# Antibody Fv design against a PTS EIIA type-2 domain-containing protein

The target is a PTS EIIA type-2 domain-containing protein from an Actinomycetes bacterium.

Target sequence: MLIYKDNIFIDPAINNRQELFDLFNKKLFKKGFVKKGFYRALIERERSYPTGLCVENINIALPHTNPDMVIRETVAVATVKSPVSFGKMGDPDSTIGVSIIFLLLIKNKKAKFYHNLLNKIKNSDILHKIYESDNSQALCLLLIKLLNT

Starting Fv, numbered sequentially along each chain: VH: EVQLQESGPSLVKPSQTLSLTCSVTGDSITNGFKSWIRKFPGNKLEYMGYIDDDGSTDYHPSLKSRISITRDTSKNQHYLQLSSVTTEDTATYYCANNGLQYWGEGTLVTVSA VL: DIVLTQSPATLSVTPGDSVSLSCRASQSLLDLLHWYQQKSHESPRLLIKYASNSLSGIPSRFSGSGSGTDFTLSINSVETEDFGMYFCQQSEDEPYTFGGGTKLEIK

Co-folded model of the target and the binder:
């Protein structure tokens, strides 16, 4: 899995999930990672299958789309000082304020990747290291290590 | 309070280059698109283009051969250059930040011999 | 280019009336449609993002609705300060485009 510094967003100038997904869409489409229509695919999937989750006292989200929207596989990450509201996984009528967003651009073996990612972030301080990072290059190297070991 | 202010000439001759500066003061807007928009006589708005934090640009196709948007992040400024102007470029020019949430006051530029 | 058609072009009302301004897109936008107000001698002011999200400080009498191709800005009980131009703008596809505007004027 290749991880790119330019797909890491530390406290971006956004106020809600639509602005965040719009930012992801514009940046990733321009760089050739996703097909046209990716914003719609993100919004509609997250509404139907919310990905908000509390892990080790940090709320995260794991938004993704159907694999056919993905041209190049990667994970993009945003961290935010002001939490962004997401629907709670397994309870779409509940919301949580999310501080770390992992945008998953996965074409193959999506369920295995997802399960492995969750196992790696449980029972560790990795989420706190990600949240506290103020350097996109350092965060990129951390994610490379996390996702490729 | 965030304030944007356009500065530059109010009168430009045909065939010259129009150069405008957008200055941001007050609380910082640190991320997002830095945009230029113009309003023609008759209330028609045109999104001219933007520059992003990573230096990538996007321009309206009709302007692509004549437009340049640049920035100086240390001065919290961004700039518009529009070359080979004609009387059809007479408009009020606005700068905007953060996806058109924050707008400057606008500056009327007249292109006339 | 995505064409945004606003109707009516002019809407004459008495303060206290409730009104709806229409914006129709030539292609589906989902919710990538935004509304602006521009009063005489002022800069445009963003009212509504993403079809229905009001910005902080916008009076509650303004609301947005719609998705896809048909969008509405509603003003419940128009006040004298609301007269001016209203524009919709799309951010679905480049180049981003504005509608032709609706002028809200006193009857």
């Amino acid at each position: 899995m290749l991880i790119y510094k330019d797909n890491i967003f530390i406290d971006p100038a956004i106020n809600n999930r639509q602005e965040l997904f719009d930012l992801f869409n514009k940046k990733l489409f321009k760089k050739g990672f996703v097909k046209k229509g990716f914003y719609r695919a993100l919004i509609e999937r997250e509404r139907s299958y919310p990905t908000g989750l509390c892990v080790e006292n940090i709320n995260i989200a794991l938004p993704h789309t159907n694999p056919d929207m993905v041209i190049r596989e990667t994970v993009a990450v945003a961290t935010v000082k002001s939490p962004v509201s997401f629907g709670k996984m397994g309870d779409p009528d509940s919301t949580i304020g999310v501080s770390i967003i992992f945008l998953l651009l996965i074409k193959n073996k999506k369920a295995k990747f997802y399960h492995n990612l969750l196992n790696k972030i449980k029972n560790s301080d990795i989420l706190h290291k990600i949240y506290e990072s103020d350097n996109s290059q350092a965060l990129c190297l951390l994610l490379i290590k996390l996702l490729n070991t | 309070e965030v304030q944007l202010q356009e500065s530059g000439p109010s009168l430009v001759k045909p065939s010259q280059t129009l150069s405008l500066t957008c200055s941001v003061t007050g609380d910082s807007i640190t991320n997002g698109f830095k945009s230029w928009i113009r309003k023609f006589p008759g209330n028609k708005l045109e999104y001219m283009g933007y520059i992003d934090d990573d230096g990538s640009t996007d321009y309206h196709p009709s302007l692509k051969s004549r437009i340049s948007i640049t920035r100086d992040t240390s001065k919290n400024q961004h700039y518009l250059q529009l070359s080979s102007v004609t009387t059809e470029d007479t408009a009020t020019y606005y700068c905007a930040n953060n996806g058109l949430q924050y707008w400057g006051e606008g500056t009327l530029v007249t292109v006339s011999a | 280019d995505i064409v945004l058609t606003q109707s009516p072009a002019t809407l004459s009302v008495t303060p206290g009336d409730s009104v709806s301004l229409s914006c129709r897109a030539s292609q589906s936008l989902l919710d990538l449609l935004h509304w602006y107000q521009q009063k005489s001698h002022e800069s445009p002011r963003l009212l509504i993002k993403y079809a229905s999200n009001s910005l902080s400080g916008i009076p509650s009498r303004f609301s947005g609705s719609g998705s896809g191709t048909d969008f509405t800005l509603s003003i419940n009980s128009v006040e004298t300060e609301d007269f001016g131009m209203y524009f919709c703008q799309q951010s679905e596809d480049e180049p981003y485009t504005f509608g032709g505007g609706t002028k809200l004027e006193i009857k």

All structures and binding outcomes here are computed predictions, not measurements.

1. Let's talk about heavy asparagine 31 to arginine. It is predicted to help binding. In CDR-H1, asparagine only grazes target Ala13, whereas arginine hydrogen-bonds to the backbone of target Asp11, probably thanks to its longer reach. Although heavy Asp54 loses a salt bridge to target Lys31, this becomes the working design.

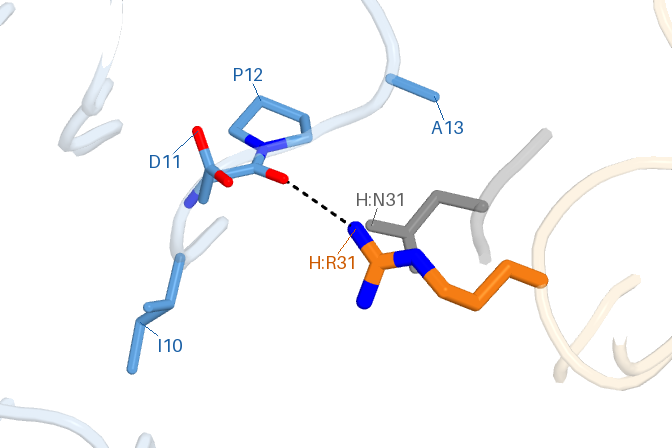
Heavy asparagine 31 (gray) to arginine (orange), with target Ile10, Asp11, Pro12 and Ala13 in blue. Each close-up shows one of several predicted models, with close polar atoms joined by dashes; a bond that most other predictions lack is treated as absent in the text.

2. Light leucine 30 to phenylalanine strengthens predicted binding. Leucine, in CDR-L1, rests against target Tyr39, Arg40 and Ile43. Phenylalanine keeps these contacts and here also reaches target Glu44, so its broad ring may cover this helical patch better. Light Ser28 gives up a hydrogen bond to target Arg40. The mutation is kept.

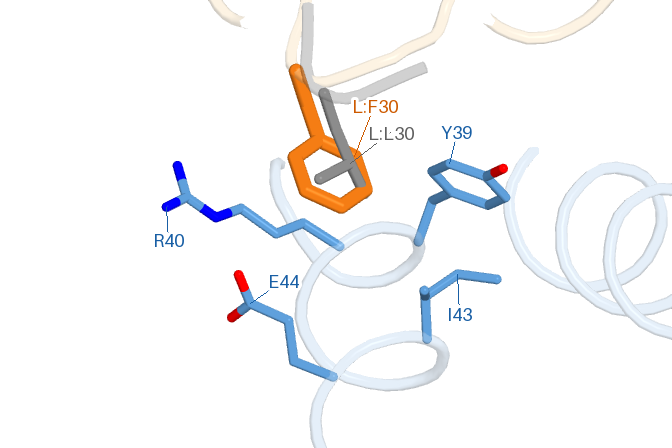
Light leucine 30 to phenylalanine, with target Tyr39, Arg40, Ile43 and Glu44.

3. The variant heavy arginine 31 to tyrosine gives a loss in predicted affinity. In the working design, arginine lies against target Ala13 and holds Asp11 through a backbone hydrogen bond and a salt bridge. Tyrosine instead meets target Phe9 and Pro12 and hydrogen-bonds to the Ile10 backbone, which apparently cannot replace the charged interaction. Arginine stays.

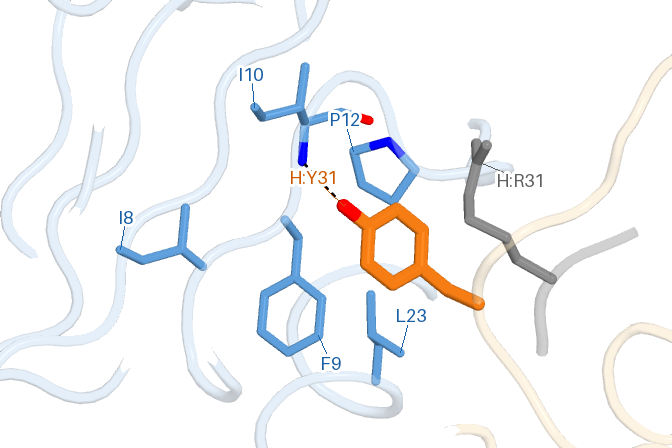
Heavy arginine 31 to tyrosine, with the old binder overlaid on the new pose near target Phe9, Ile10 and Pro12.

4. With heavy aspartate 58 to histidine, modelled affinity seems about the same as the working design's. This CDR-H2 aspartate only brushes target Lys30, while histidine presses against it and forms a hydrogen bond. The added contact brings no clear benefit, and the mutation is dropped.

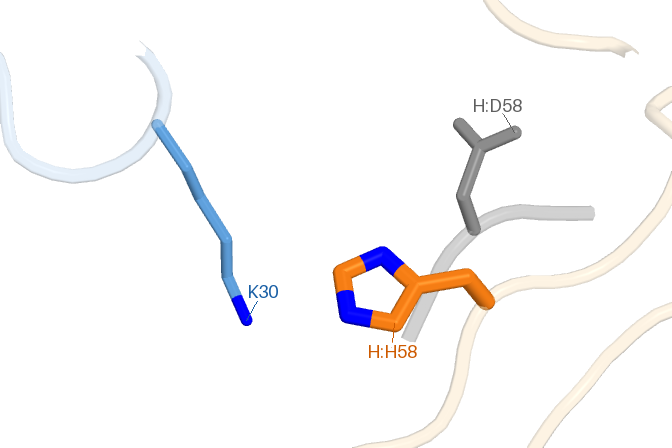
Heavy aspartate 58 to histidine, with target Lys30.

5. Consider heavy arginine 31 to phenylalanine together with heavy threonine 57 to glutamate. The pair is predicted to hurt binding and is not kept. Phenylalanine retains contact with target Ala13 but loses the bonds to Asp11. Heavy position 57, in CDR-H2, makes its backbone hydrogen bond to target Lys30 either way. Losing arginine is the likelier cause, though neither mutation is tested alone.

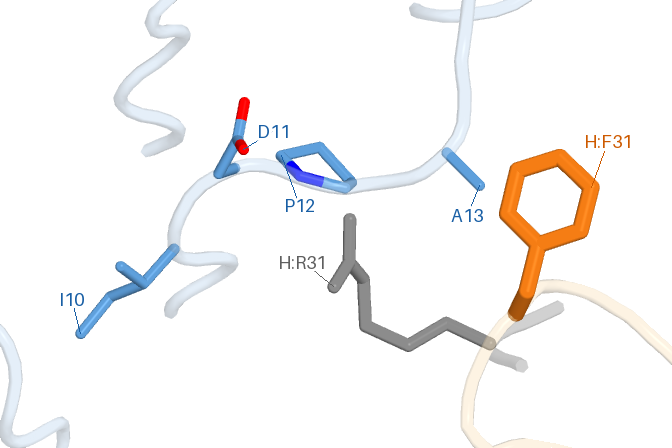
Heavy arginine 31 to phenylalanine, with target Ile10, Asp11, Pro12 and Ala13.

6. Heavy asparagine 98 to threonine leaves predicted binding essentially unchanged. This CDR-H3 asparagine skims target Ala13 and Asn15, and threonine skims only Ala13, so there is probably little to lose. The working design keeps asparagine.

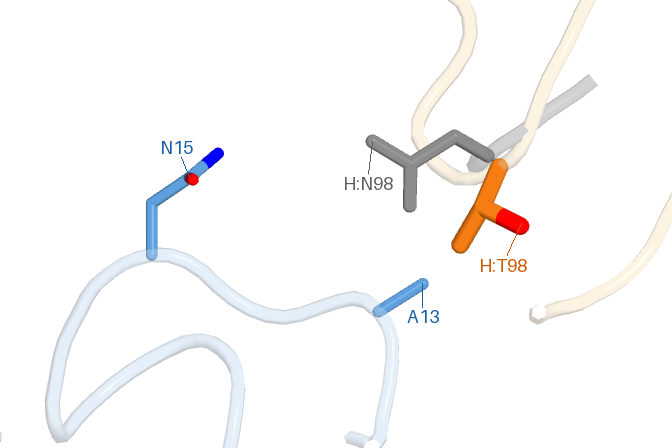
Heavy asparagine 98 to threonine, with target Ala13 and Asn15.

7. The variant light glutamate 94 to tyrosine comes out near parity in predicted affinity. Neither side chain holds a consistent target contact at this CDR-L3 position in this comparison, which may explain the indifference. Glutamate stays.

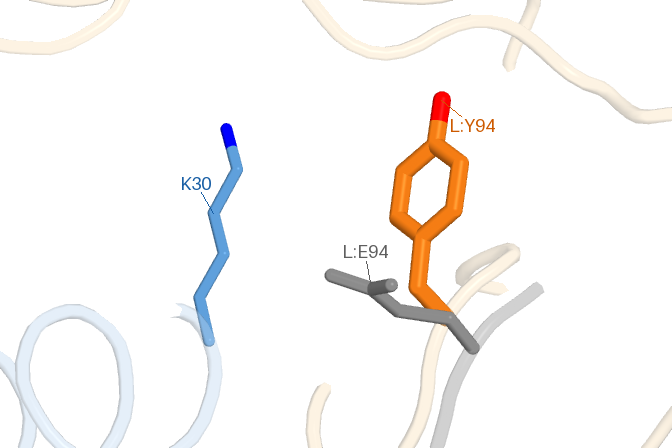
Light glutamate 94 to tyrosine, with target Lys30.

8. With heavy aspartate 53 to leucine and light glutamate 92 to aspartate, computed affinity is higher than the working design's. In CDR-H2, heavy position 53 trades a faint contact with target Lys27 for faint ones with the nonpolar Phe9, Pro12 and Leu23. In CDR-L3, light Glu92 hardly reaches target Lys36, whereas aspartate forms a salt bridge and a backbone hydrogen bond with it. Elsewhere, heavy Arg31 gains packing against target Pro12 and a backbone-to-backbone hydrogen bond with Ala13, and heavy Phe33 settles against target Leu23. The two mutations' contributions cannot be separated, and both enter the working design.

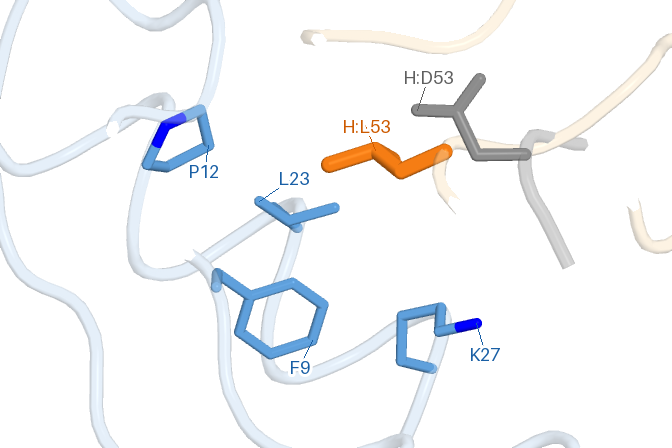
Heavy aspartate 53 to leucine, with target Phe9, Pro12, Leu23 and Lys27.

9. Let's talk about light phenylalanine 30 to methionine with light serine 91 to glutamine. The pair is predicted to hurt binding badly and is discarded. Methionine keeps target Tyr39 and Arg40 but misses Ile43. In CDR-L3, glutamine still hydrogen-bonds to target Lys26, as serine does through its backbone. Heavy Arg31 also loses its packing against target Pro12, and light Asp92 its backbone hydrogen bond to target Lys36. Either mutation could be responsible.

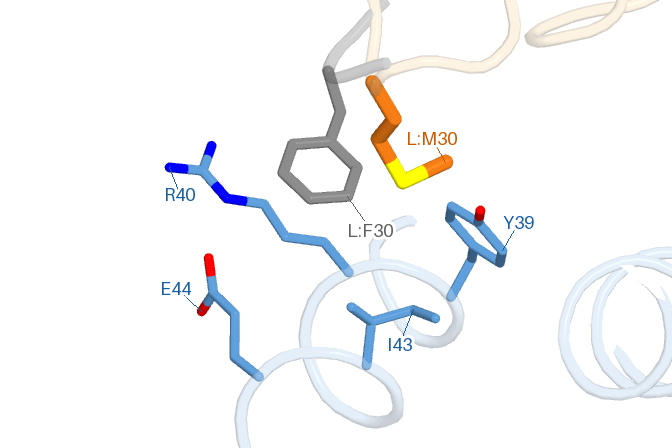
Light phenylalanine 30 to methionine, with target Tyr39, Arg40, Ile43 and Glu44.

10. Heavy tyrosine 50 to valine leaves modelled binding about where it was. The CDR-H2 tyrosine only grazes target Lys30, and valine has no lasting target contact. That lysine also loses its packing with heavy Asp58 and a salt bridge that light Glu94 now makes in the working design, while heavy Arg31 loses packing against target Pro12. These contacts appear dispensable here. The mutation is not carried forward.

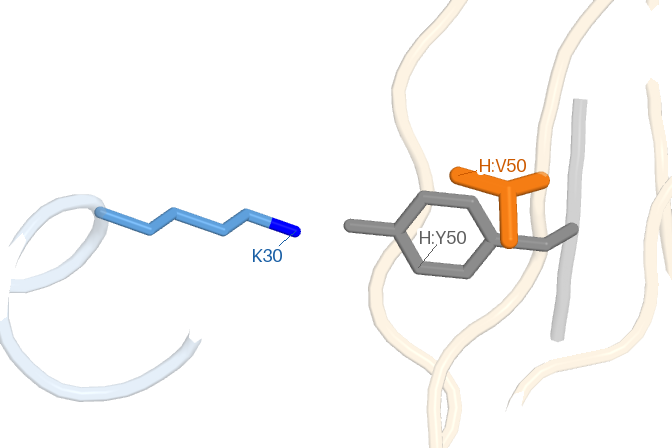
Heavy tyrosine 50 to valine, with target Lys30.

11. The variant light phenylalanine 30 to valine shows a large loss in predicted affinity. The ring spans target Tyr39, Arg40 and Ile43, but valine meets only Arg40, probably because it is too short. Farther away, heavy Arg31 loses hydrogen bonds to the target backbone at Pro12 and Ala13, and heavy Asp58 loses packing against target Lys30. Phenylalanine stays.

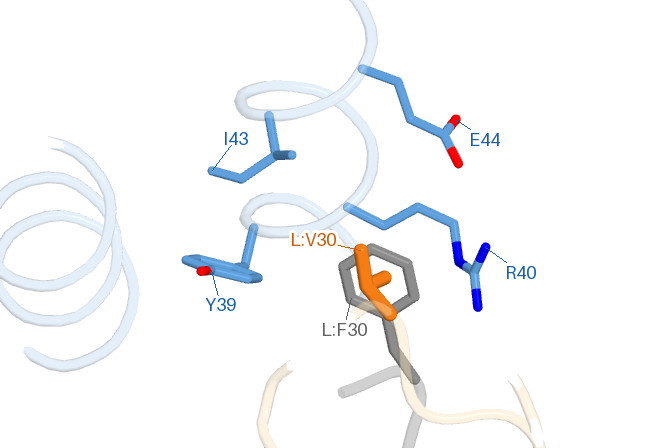
Light phenylalanine 30 to valine, with target Tyr39, Arg40, Ile43 and Glu44.

12. With heavy arginine 31 to isoleucine, expected affinity is far lower than the working design's. Arginine grips the target loop from Asp11 to Ala13, whereas isoleucine merely brushes Ala13, plausibly for lack of reach, charge and side-chain hydrogen-bond donors. Heavy Phe33 comes off target Leu23, and heavy Asp54 loses a salt bridge to target Lys27. A new hydrogen bond from heavy Tyr50 to target Lys30 does not compensate, so arginine remains.

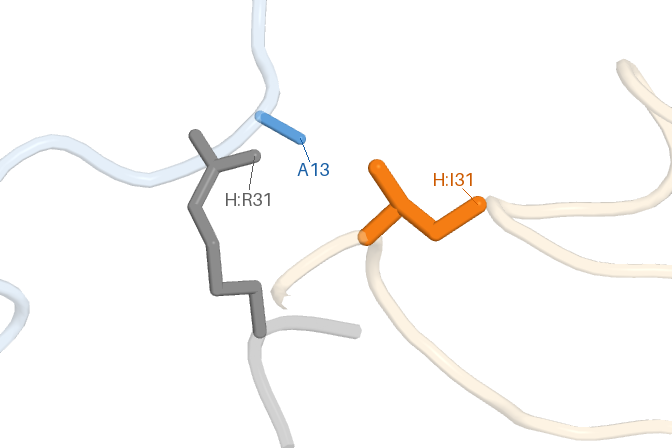
Heavy arginine 31 to isoleucine, with the old binder overlaid on the new pose near target Ala13.

13. Consider heavy arginine 31 to tyrosine with heavy tyrosine 50 to serine. The pair is predicted to hurt binding greatly and is dropped. Heavy Tyr31 keeps only the packing against target Ala13, and heavy Ser50 loses the marginal contact with target Lys30. Heavy Phe33 also leaves target Leu23, and heavy Asp58 loses its packing and salt bridge with target Lys30. Design 3 implicates the loss of arginine, but serine may add to the damage.

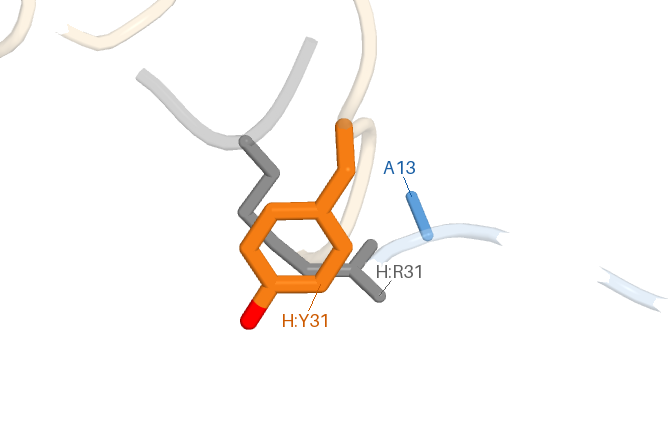
Heavy arginine 31 to tyrosine, with the previous binder superimposed on the new pose beside target Ala13.

14. Light phenylalanine 30 to alanine sharply weakens predicted binding. Like valine, alanine keeps target Arg40 but loses Tyr39 and Ile43, again suggesting that the patch needs bulk. Light Ser28 regains its hydrogen bond to target Arg40, but heavy Arg31 loses packing against target Pro12, and light Asp92 its backbone hydrogen bond to target Lys36. The working design is unchanged.

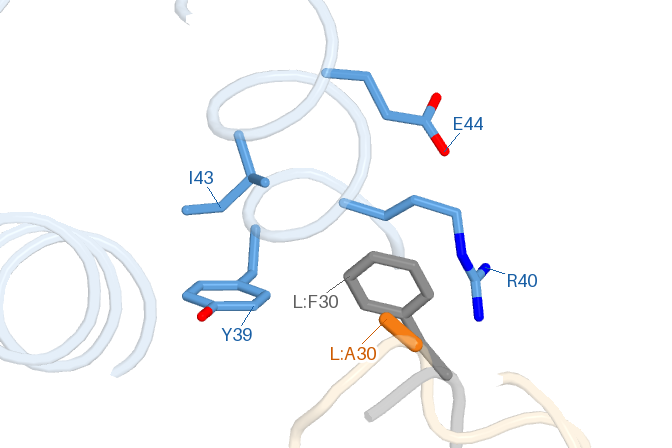
Light phenylalanine 30 to alanine, with target Tyr39, Arg40, Ile43 and Glu44.

The best overall is design 8, carrying heavy Arg31 and Leu53 with light Phe30 and Asp92. It is predicted to bind far better than the starting Fv, and its interface is modelled with confidence.

Final sequence: VH: EVQLQESGPSLVKPSQTLSLTCSVTGDSITRGFKSWIRKFPGNKLEYMGYIDLDGSTDYHPSLKSRISITRDTSKNQHYLQLSSVTTEDTATYYCANNGLQYWGEGTLVTVSA VL: DIVLTQSPATLSVTPGDSVSLSCRASQSLFDLLHWYQQKSHESPRLLIKYASNSLSGIPSRFSGSGSGTDFTLSINSVETEDFGMYFCQQSDDEPYTFGGGTKLEIK

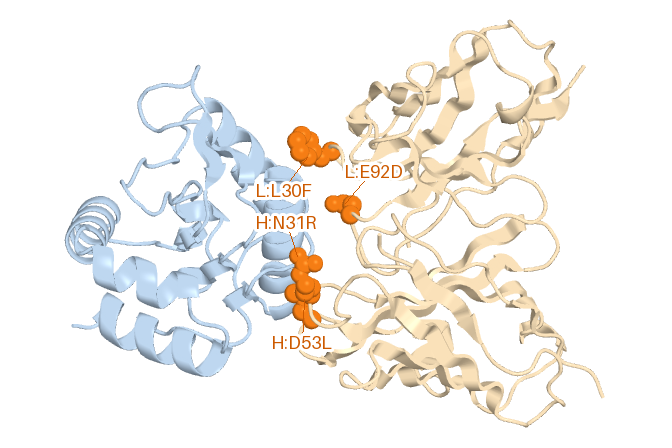
The whole final complex, with the target in pale blue, the binder in pale orange and side chains that differ from the start as orange spheres.

Against this target, the predictions favor two anchors: a long, positive arginine at heavy 31 for the target's Asp11 to Ala13 loop, and a bulky aromatic phenylalanine at light 30 across target Tyr39, Arg40 and Ile43. They also favor, as a pair, nonpolar heavy Leu53 and acidic light Asp92, the latter bridging to target Lys36.

Several positions that are never mutated support the modelled interface. Heavy Asp52 and Asp54 pair with target Lys27, and light Lys49 with target Glu19. The rings of heavy Phe33, light Tyr50 and light Tyr96 lie along the target helix between Gln18 and Lys26.

The single mutations tried at heavy 50, 58 and 98 and light 94 make little predicted difference. What the predictions disfavor is an uncharged aromatic or aliphatic side chain at heavy 31, or a small one at light 30.